# Tuning an antibody Fv against a YCII-related protein

The starting design is an antibody Fv with no reliably predicted way of sitting on its target, a YCII-related domain-containing protein from Caulobacteraceae. All structures and binding changes here come from computationally predicting and scoring interfaces, not from measurement.

Target sequence, possibly one domain of the protein: MADFIYLMHEAEPADPAVWEAYINGLNEKGVLRGGSAIGKGVCLRKDGAAPPISHHIVGYLRIEVADMAAAQALLASNPVYEAGGVIEVRELPRAIGPAQD

Starting design: VH: EVQLVQSGAEVKKPGASVKVSCKASGYNFKHYSMHWVRQAPGQGLEWIGYIIPLVDKPTYARKFQGRVTMTADTSTSTVYMELSSLRSEDTAVYYCARYTSWLGDGRNYWGQGTLVTVSS VL: DVQVTQSPSSLSASVGDRVTITCRSSQSYFKFFDYNGFSWYLHKPGKAPQLLIYEVSKRASGVPDRFSGSGSGTDFTLTISSLQPEDFATYYCQQYASSIYTFGQGTKVEIK

Co-folded model of the target and the binder:
């Protein structure tokens, strides 16, 4: 199993009912680990100017599945993806350790 | 331009059924729920339910469960609402609507309304 | 389904008055991506309902700034800061919770 993050890029806003149906589907499969809208913010640098925030990123979902192909398959019925918007799928690498307590 | 165009007024007898259509244009029909709302004379607004065309899944208010059926035809971008076992208290103007999206532009879109009259 | 109690049922007011209408729901809003689908509508006979406020406090497109919404949890408020002649109508709140939308019973705002 590996962790993935979906970064939803700015697109046509989605219907809340369609989002609820999608999220309920992920929960039924037991793969959803978190998510949120991503709003206002700042980029900070100790010294000097910082770049602007990534304004195009408006939300995220965390998914735990076997591999990248499985992560991509779960984009079916995602409201942003189905409306022709962009989902940036990134792996969240982590160390493999003993079974957790 | 988003438009919702409903079928015309209906006159029905008690116990009959009525099927109202709502044809959508100007947006990606499959990706938005379509809502139905009515107002009977002298009464408040009532939400009846919605259907999500992408997954062809309706959800109904409890009051209408068992009497209402919503369907979507993606080939014609049309939603249908059928109400059965009509009573005089079902006399109302029925509206289809697409609600504003989450973090959207704050625009709802409404059909022109369909008067359904139930009388002997 | 969620119960939504709107008050008052009616009120009389004069042009220029500040008007406050409240809704209380029996259940908290659905929290998904911090979304709250609580809305306020204006309705006049023979016309489709008009969205005034969505997502608790956001003014709908073309709605004057005299309309404001607030609230959280189960308690929500619509305020009209200075009532205008065109504002005499019936107002409805609507909550989205657990895939269900529920209108309040309405508040009729009449000229005094």
């Amino acid at each position: 199993m590996a962790d993935f993050i979906y970064l939803m890029h700015e697109a046509e806003p989605a219907d809340p009912a369609v989002w609820e149906a999608y999220i309920n589907g992920l929960n039924e499969k037991g793969v959803l680990r978190g998510g949120s809208a991503i709003g206002k913010g700042v980029c900070l640098r100790k010294d000097g100017a910082a770049p602007p925030i990534s304004h195009h990123i408006v939300g995220y979902l965390r998914i735990e599945v076997a591999d990248m192909a499985a992560a991509q398959a779960l984009l079916a019925s995602n409201p942003v993806y189905e409306a022709g918007g962009v989902i940036e799928v990134r792996e969240l690498p982590r160390a493999i350790g003993p079974a957790q307590d | 331009e988003v438009q919702l165009v409903q079928s015309g007024a209906e006159v029905k007898k008690p116990g009959a059924s009525v099927k109202v259509s709502c044809k959508a244009s100007g947006y990606n029909f499959k990706h938005y729920s379509m809502h139905w709302v009515r107002q009977a004379p002298g009464q408040g607004l009532e939400w009846i339910g919605y259907i999500i065309p992408l997954v062809d899944k309706p959800t109904y208010a409890r009051k209408f469960q068992g009497r209402v059926t919503m369907t979507a035809d993606t080939s014609t971008s049309t939603v249908y609402m059928e109400l059965s076992s009509l009573r005089s208290e079902d006399t109302a103007v029925y509206y289809c609507a697409r609600y504003t999206s989450w973090l959207g532009d704050g625009r709802n879109y409404w059909g022109q309304g369909t008067l359904v009259t139930v009388s002997s | 389904d969620v119960q939504v109690t709107q008050s008052p049922s009616s009120l009389s007011a004069s042009v220029g008055d500040r008007v406050t209408i409240t809704c209380r729901s029996s259940q908290s809003y659905f929290k998904f991506f911090d979304y709250n689908g609580f809305s306020w509508y204006l309705h006049k006979p023979g016309k489709a309902p008009q969205l005034l406020i969505y997502e608790v406090s956001k003014r709908a497109s073309g709605v004057p700034d005299r309309f404001s919404g607030s609230g959280s949890g189960t308690d929500f408020t619509l305020t009209i800061s200075s009532l205008q002649p065109e504002d005499f109508a019936t107002y409805y709140c609507q909550q989205y919770a657990s895939s269900i939308y529920t209108f309040g019973q309405g508040t009729k705002v009449e000229i005094k």

Binder residues are labelled heavy or light, and numbering runs sequentially along each chain rather than following an antibody scheme. Each candidate is built from, and compared with, the best design so far, called the incumbent.

## 1. Heavy H31

Mutating H to N at heavy position 31, in CDR-H1, gives a large predicted gain. The Fv now takes a defined pose, with heavy N31 resting against target E82 and hydrogen bonding to its backbone. The compact amide may fit this spot better than a histidine ring. This candidate becomes the incumbent.

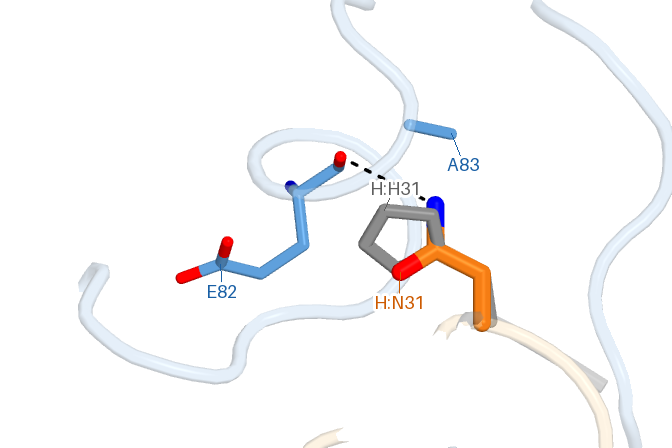
Heavy H to N at position 31 beside target E82 and A83, with the old side chain gray, the new one orange and target residues blue. Throughout, dashed lines are the polar contacts of just the one model drawn; the text goes by what most predictions agree on, which may be fewer bonds.

## 2. Heavy Y32

With Y to H at heavy position 32, predicted affinity falls sharply. The tyrosine hydrogen bonds to the backbone of target P13, whereas histidine only grazes target E12, P13, D15 and V18, probably lacking the reach. Heavy N31 also loses its hydrogen bond, and light F33 comes away from target M8 and A37.

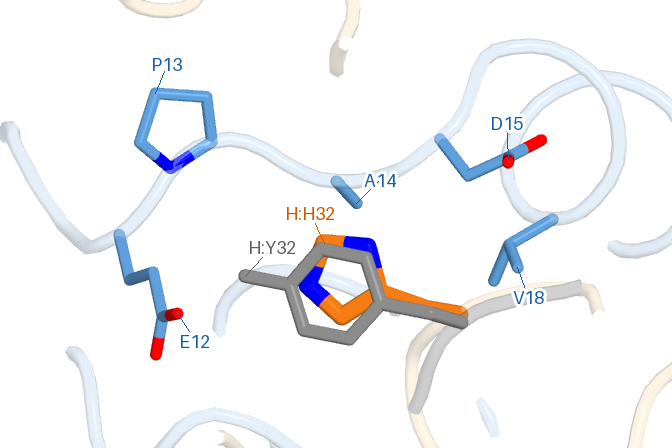
Heavy Y to H at position 32, with target E12 through D15 and V18.

## 3. Light Y35

Changing Y to Q at light position 35, in CDR-L1, brings a large predicted loss. The tyrosine lies against target P16, and with glutamine the complex has no dependable pose. Aromatic rings pair well with proline, and a flexible amide is likely a poor substitute for that flat surface.

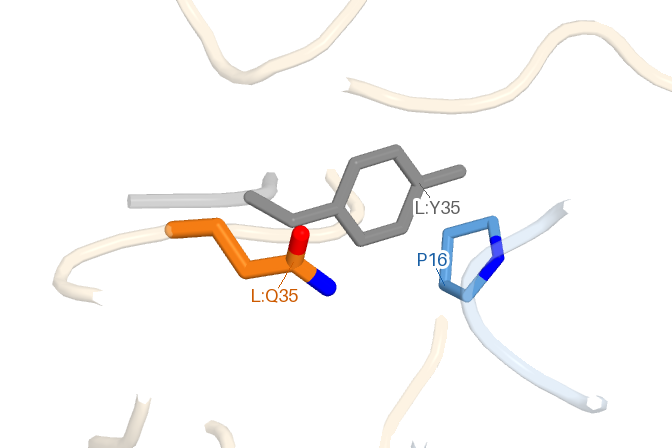
Light Y to Q at position 35, with target P16.

## 4. Light F33

Predicted affinity falls when F becomes H at light position 33. Phenylalanine nestles among target M8, W19, G35, S36, A37 and L61, while histidine keeps only A37. This largely hydrophobic patch seems to prefer a nonpolar ring to a smaller, polar one.

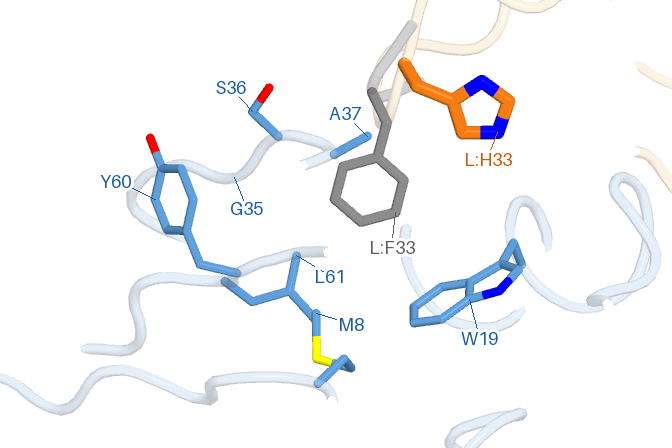
Light F to H at position 33, among target M8, W19, G35 through A37, Y60 and L61.

## 5. Heavy S33

Replacing S with N at heavy position 33, in CDR-H1, causes a large predicted loss. Serine hydrogen bonds to target D15 through both its backbone and its hydroxyl, and the asparagine candidate cannot be placed reliably. Asparagine can donate hydrogen bonds too, but its extra bulk probably spoils this close arrangement.

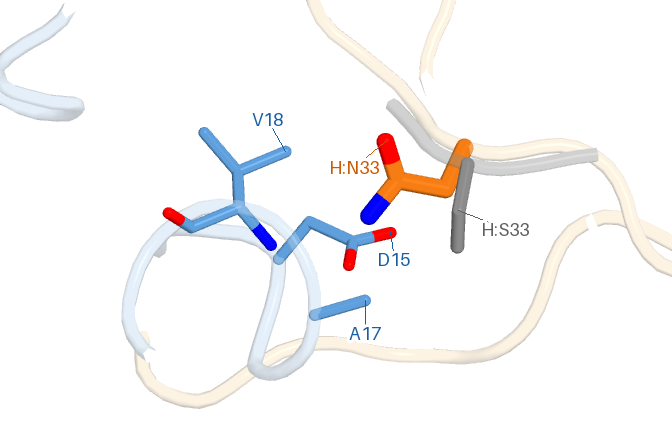
Heavy S to N at position 33, laid onto the earlier pose beside target D15, A17 and V18.

## 6. Heavy S33 and light Y96

This candidate pairs S to N at heavy position 33 with Y to F at light position 96, in CDR-L3, and predicted affinity falls steeply. The mutations remove the hydroxyls that bond to target D15 and E20, respectively, and no clear pose emerges. The heavy mutation is already damaging alone, so this says little about light position 96.

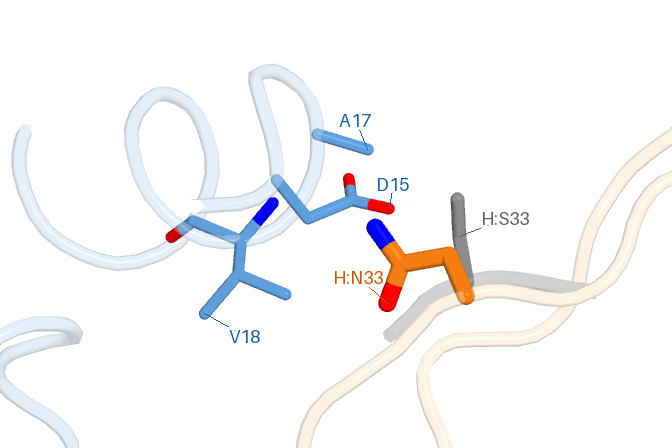
The pair's heavy S to N mutation at position 33, laid onto the earlier pose with target D15, A17 and V18.

## 7. Light F30

Going from F to Y at light position 30, in CDR-L1, yields a predicted loss. Both rings lean on target E20, and the added hydroxyl picks up no hydrogen bond to the target. The contacts do not explain the drop.

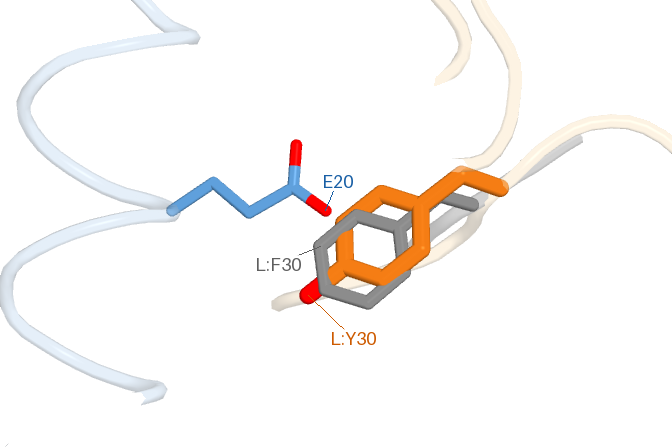
Light F to Y at position 30, with target E20.

## 8. Light F32

F to Y at light position 32 lowers predicted affinity. Phenylalanine covers target P16 and W19, but tyrosine sits against target I23, L32 and G35. Neighboring light F33 gains target I23 and loses M8. Accommodating the hydroxyl may draw the loop away from a better arrangement.

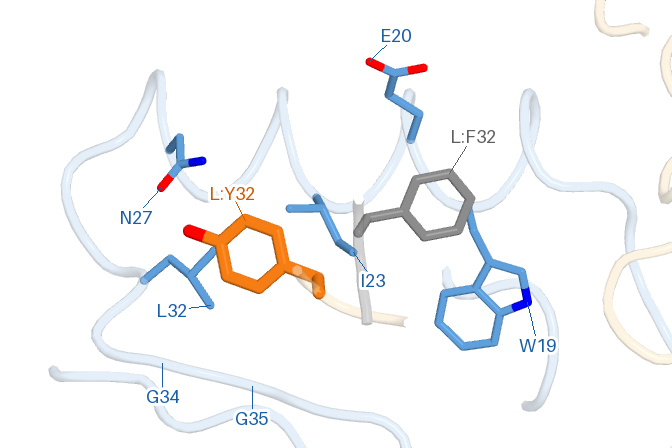
Light F to Y at position 32, with target residues including W19, I23, L32 and G35.

## 9. Light F32 and D34

Combining F to V at light position 32 with D to I at light position 34 produces a large predicted loss. The ring covering target P16 and W19 is gone, and the pose becomes uncertain. Light D34 has no persistent target contact in the incumbent, though it could help shape CDR-L1, so neither mutation can be singled out.

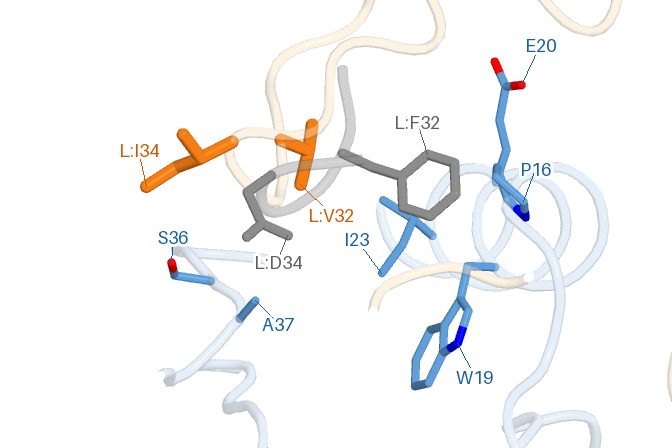
Light F to V at position 32 and D to I at position 34, near target P16, W19, E20, I23, S36 and A37.

## 10. Light F30

Predicted affinity falls with F to V at light position 30. Valine gives up the ring's contact with target E20 and finds no lasting replacement. Light F33 trades target M8 and A37 for I23, while heavy N31 picks up target A83. Since tyrosine also loses here, phenylalanine may offer the combination of size and nonpolar character that best positions the loop.

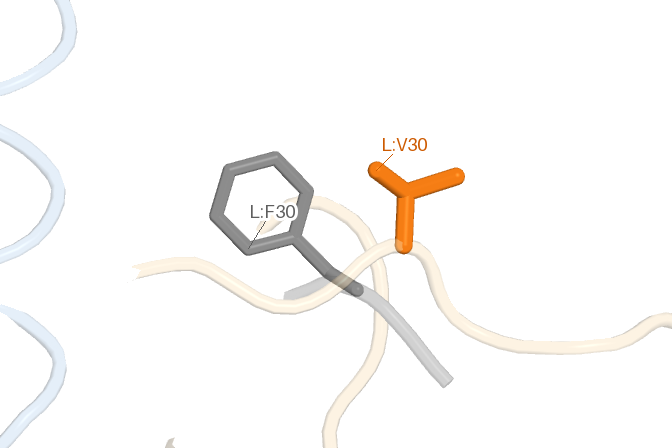
Light F to V at position 30, with the old binder laid onto the new pose and no target residue close enough to draw.

## 11. Heavy N31 and S101

Reverting N to H at heavy position 31 while changing S to Y at heavy position 101, in CDR-H3, gives a large predicted loss. In the incumbent, the asparagine bonds to target E82 and the serine fits against target P13 and A14. This candidate has no settled pose, like the starting design with the same histidine. The reversion may be enough to explain that, although tyrosine could add crowding.

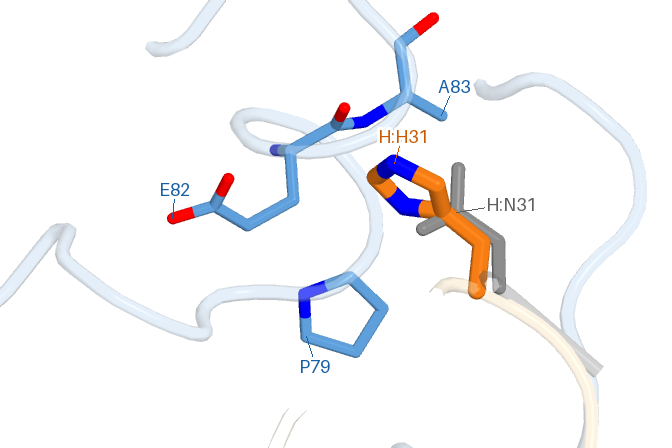
Heavy N to H at position 31, with target P79, E82 and A83.

## 12. Heavy N31

With N to L at heavy position 31, predicted affinity rises. Leucine gives up the hydrogen bond to the backbone of target E82 but lies against both E82 and A83. Elsewhere, light F33 loses contact with target M8.

Nonpolar packing appears to be worth more here than the hydrogen bond, perhaps because an amide must shed water to form it. Both leucine and asparagine outperform histidine, which suggests that shape matters too. This candidate is the new incumbent.

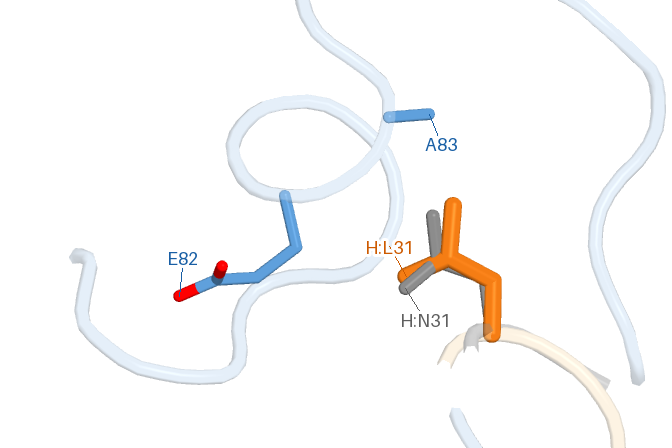
Heavy N to L at position 31, with target E82 and A83.

## 13. Heavy S101 and W102

Two CDR-H3 mutations, S to A at heavy position 101 and W to Y at heavy position 102, together bring a predicted gain. Alanine keeps serine's contacts with target P13 and A14. Tyrosine preserves the main-chain hydrogen bond with the backbone of target A14 but loses tryptophan's contact with target W19. Heavy Y32 also gains packing against target D15.

A less polar residue at 101 and a smaller ring at 102 may let the heavy loops settle more comfortably, but their contributions cannot be separated. Both join heavy L31 in the incumbent.

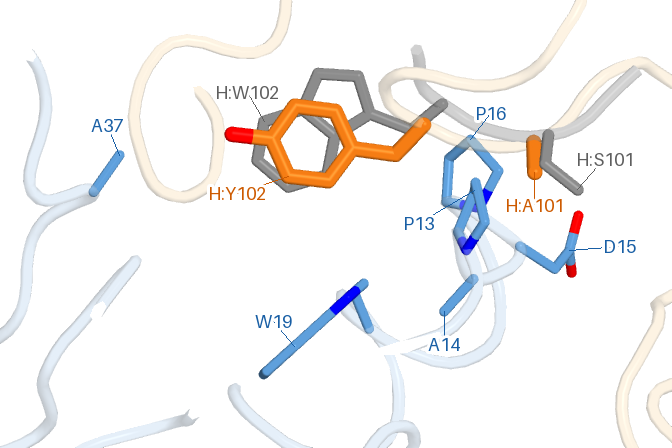
Heavy S to A at position 101 and W to Y at position 102, with target P13 through P16, W19 and A37.

## 14. Heavy L54 and light F32

A predicted loss follows L to H at heavy position 54, in CDR-H2, combined with F to V at light position 32. Leucine rests on target S77 and E82, whereas histidine only brushes those residues and V18. Valine meets target I23 instead of the ring's P16, W19 and E20.

Heavy K30 gains a salt bridge to target E82, and heavy L31 reaches target E12 and A14, but these apparently do not make up for the lost packing. Either mutation, or both, could be responsible.

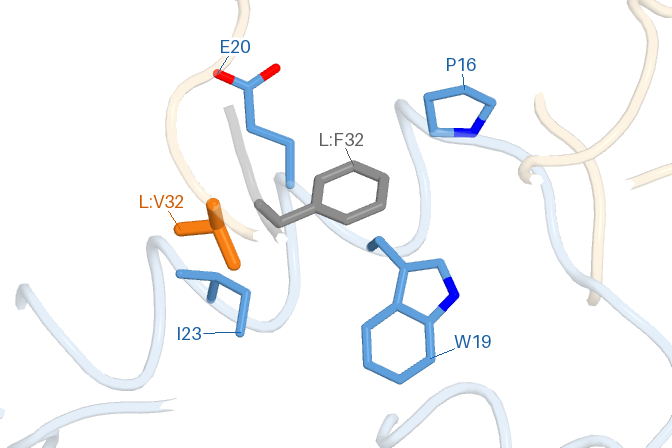
Light F to V at position 32, with target P16, W19, E20 and I23.

## 15. Heavy T100

T to P at heavy position 100, in CDR-H3, leaves predicted affinity about the same. Both residues only skim target P16, so little contact is at stake, and the loop seems to tolerate proline's restricted backbone. The incumbent keeps threonine.

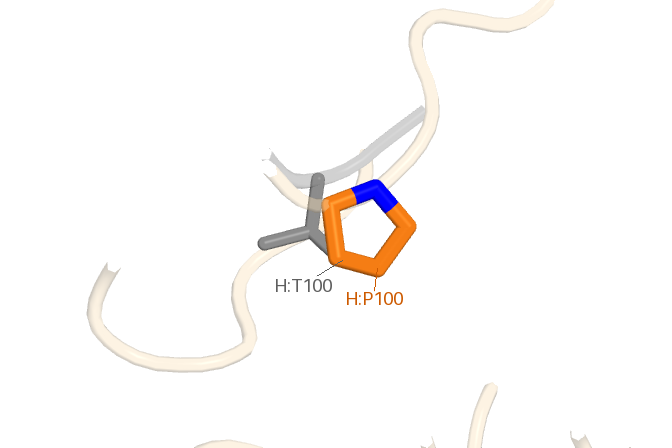
Heavy T to P at position 100, with no target residue near enough to draw.

## 16. Light Y96

Swapping Y for S at light position 96 makes essentially no difference to predicted affinity. Tyrosine contacts target P16 and E20 and hydrogen bonds to E20, while serine makes no consistent contact. The contacts alone would suggest a loss and do not account for this tolerance. Tyrosine stays in the incumbent.

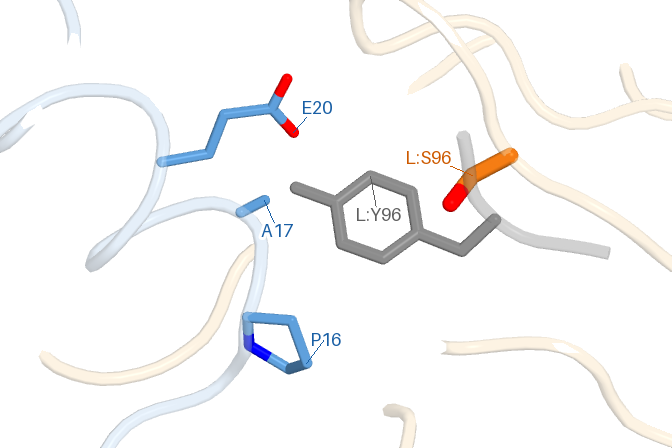
Light Y to S at position 96, with target P16, A17 and E20.

## 17. Heavy G104

When G becomes E at heavy position 104, predicted affinity falls. Glycine lightly touches target P13, and glutamate finds no stable partner on the target. Heavy Y102 takes over packing against target P13 and A14 from heavy A101, and against target D15 from heavy Y32. Glycine may permit a CDR-H3 shape that a larger, charged residue disturbs. The mutation is not kept.

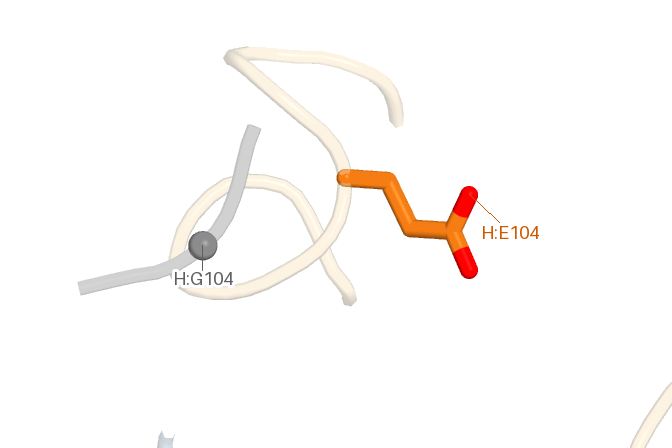
Heavy G to E at position 104, with the old binder laid onto the new pose and no target residue within drawing range.

## The final design and what the target wants

Candidate 13 is the best overall, with a confidently modelled interface and a large predicted gain over the start. Its three differences from the start are all in the heavy chain: H to L at position 31, S to A at position 101 and W to Y at position 102.

Final design: VH: EVQLVQSGAEVKKPGASVKVSCKASGYNFKLYSMHWVRQAPGQGLEWIGYIIPLVDKPTYARKFQGRVTMTADTSTSTVYMELSSLRSEDTAVYYCARYTAYLGDGRNYWGQGTLVTVSS VL: DVQVTQSPSSLSASVGDRVTITCRSSQSYFKFFDYNGFSWYLHKPGKAPQLLIYEVSKRASGVPDRFSGSGSGTDFTLTISSLQPEDFATYYCQQYASSIYTFGQGTKVEIK

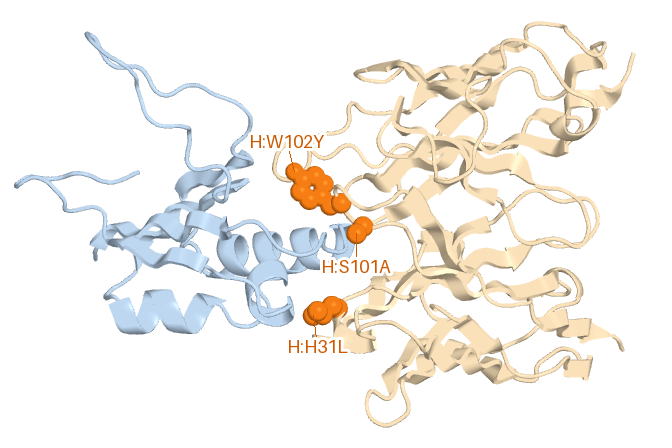
The whole final complex, with the target pale blue, the binder pale orange and side chains that differ from the start as orange spheres.

The predictions favor a binder that grips target P13 through E20, with packing on either side. In the center, they favor a small hydrogen-bonding serine at heavy 33 for target D15, with tyrosine beside it at heavy 32. Heavy A101 and Y102, favored as a pair, hold target P13 and A14. Heavy Y50 and I52 contact target A17, and light S99 hydrogen bonds to target E20, though these three binder positions are untested.

On one flank, leucine is the best residue tried at heavy 31, against target E82 and A83, with heavy L54 nearby on target S77 and E82. On the other, the predictions favor an aromatic CDR-L1: light F33 in the hydrophobic patch around target M8, W19 and L61, light F32 and Y35 over target P16, and phenylalanine at light 30.

The changes to avoid, by these predictions, are histidine at heavy 31 or 32, asparagine at heavy 33, glutamate in place of heavy G104, and smaller or more polar replacements for the CDR-L1 rings. Heavy 100 and light 96 look more forgiving, accepting proline and serine respectively with little change in predicted affinity.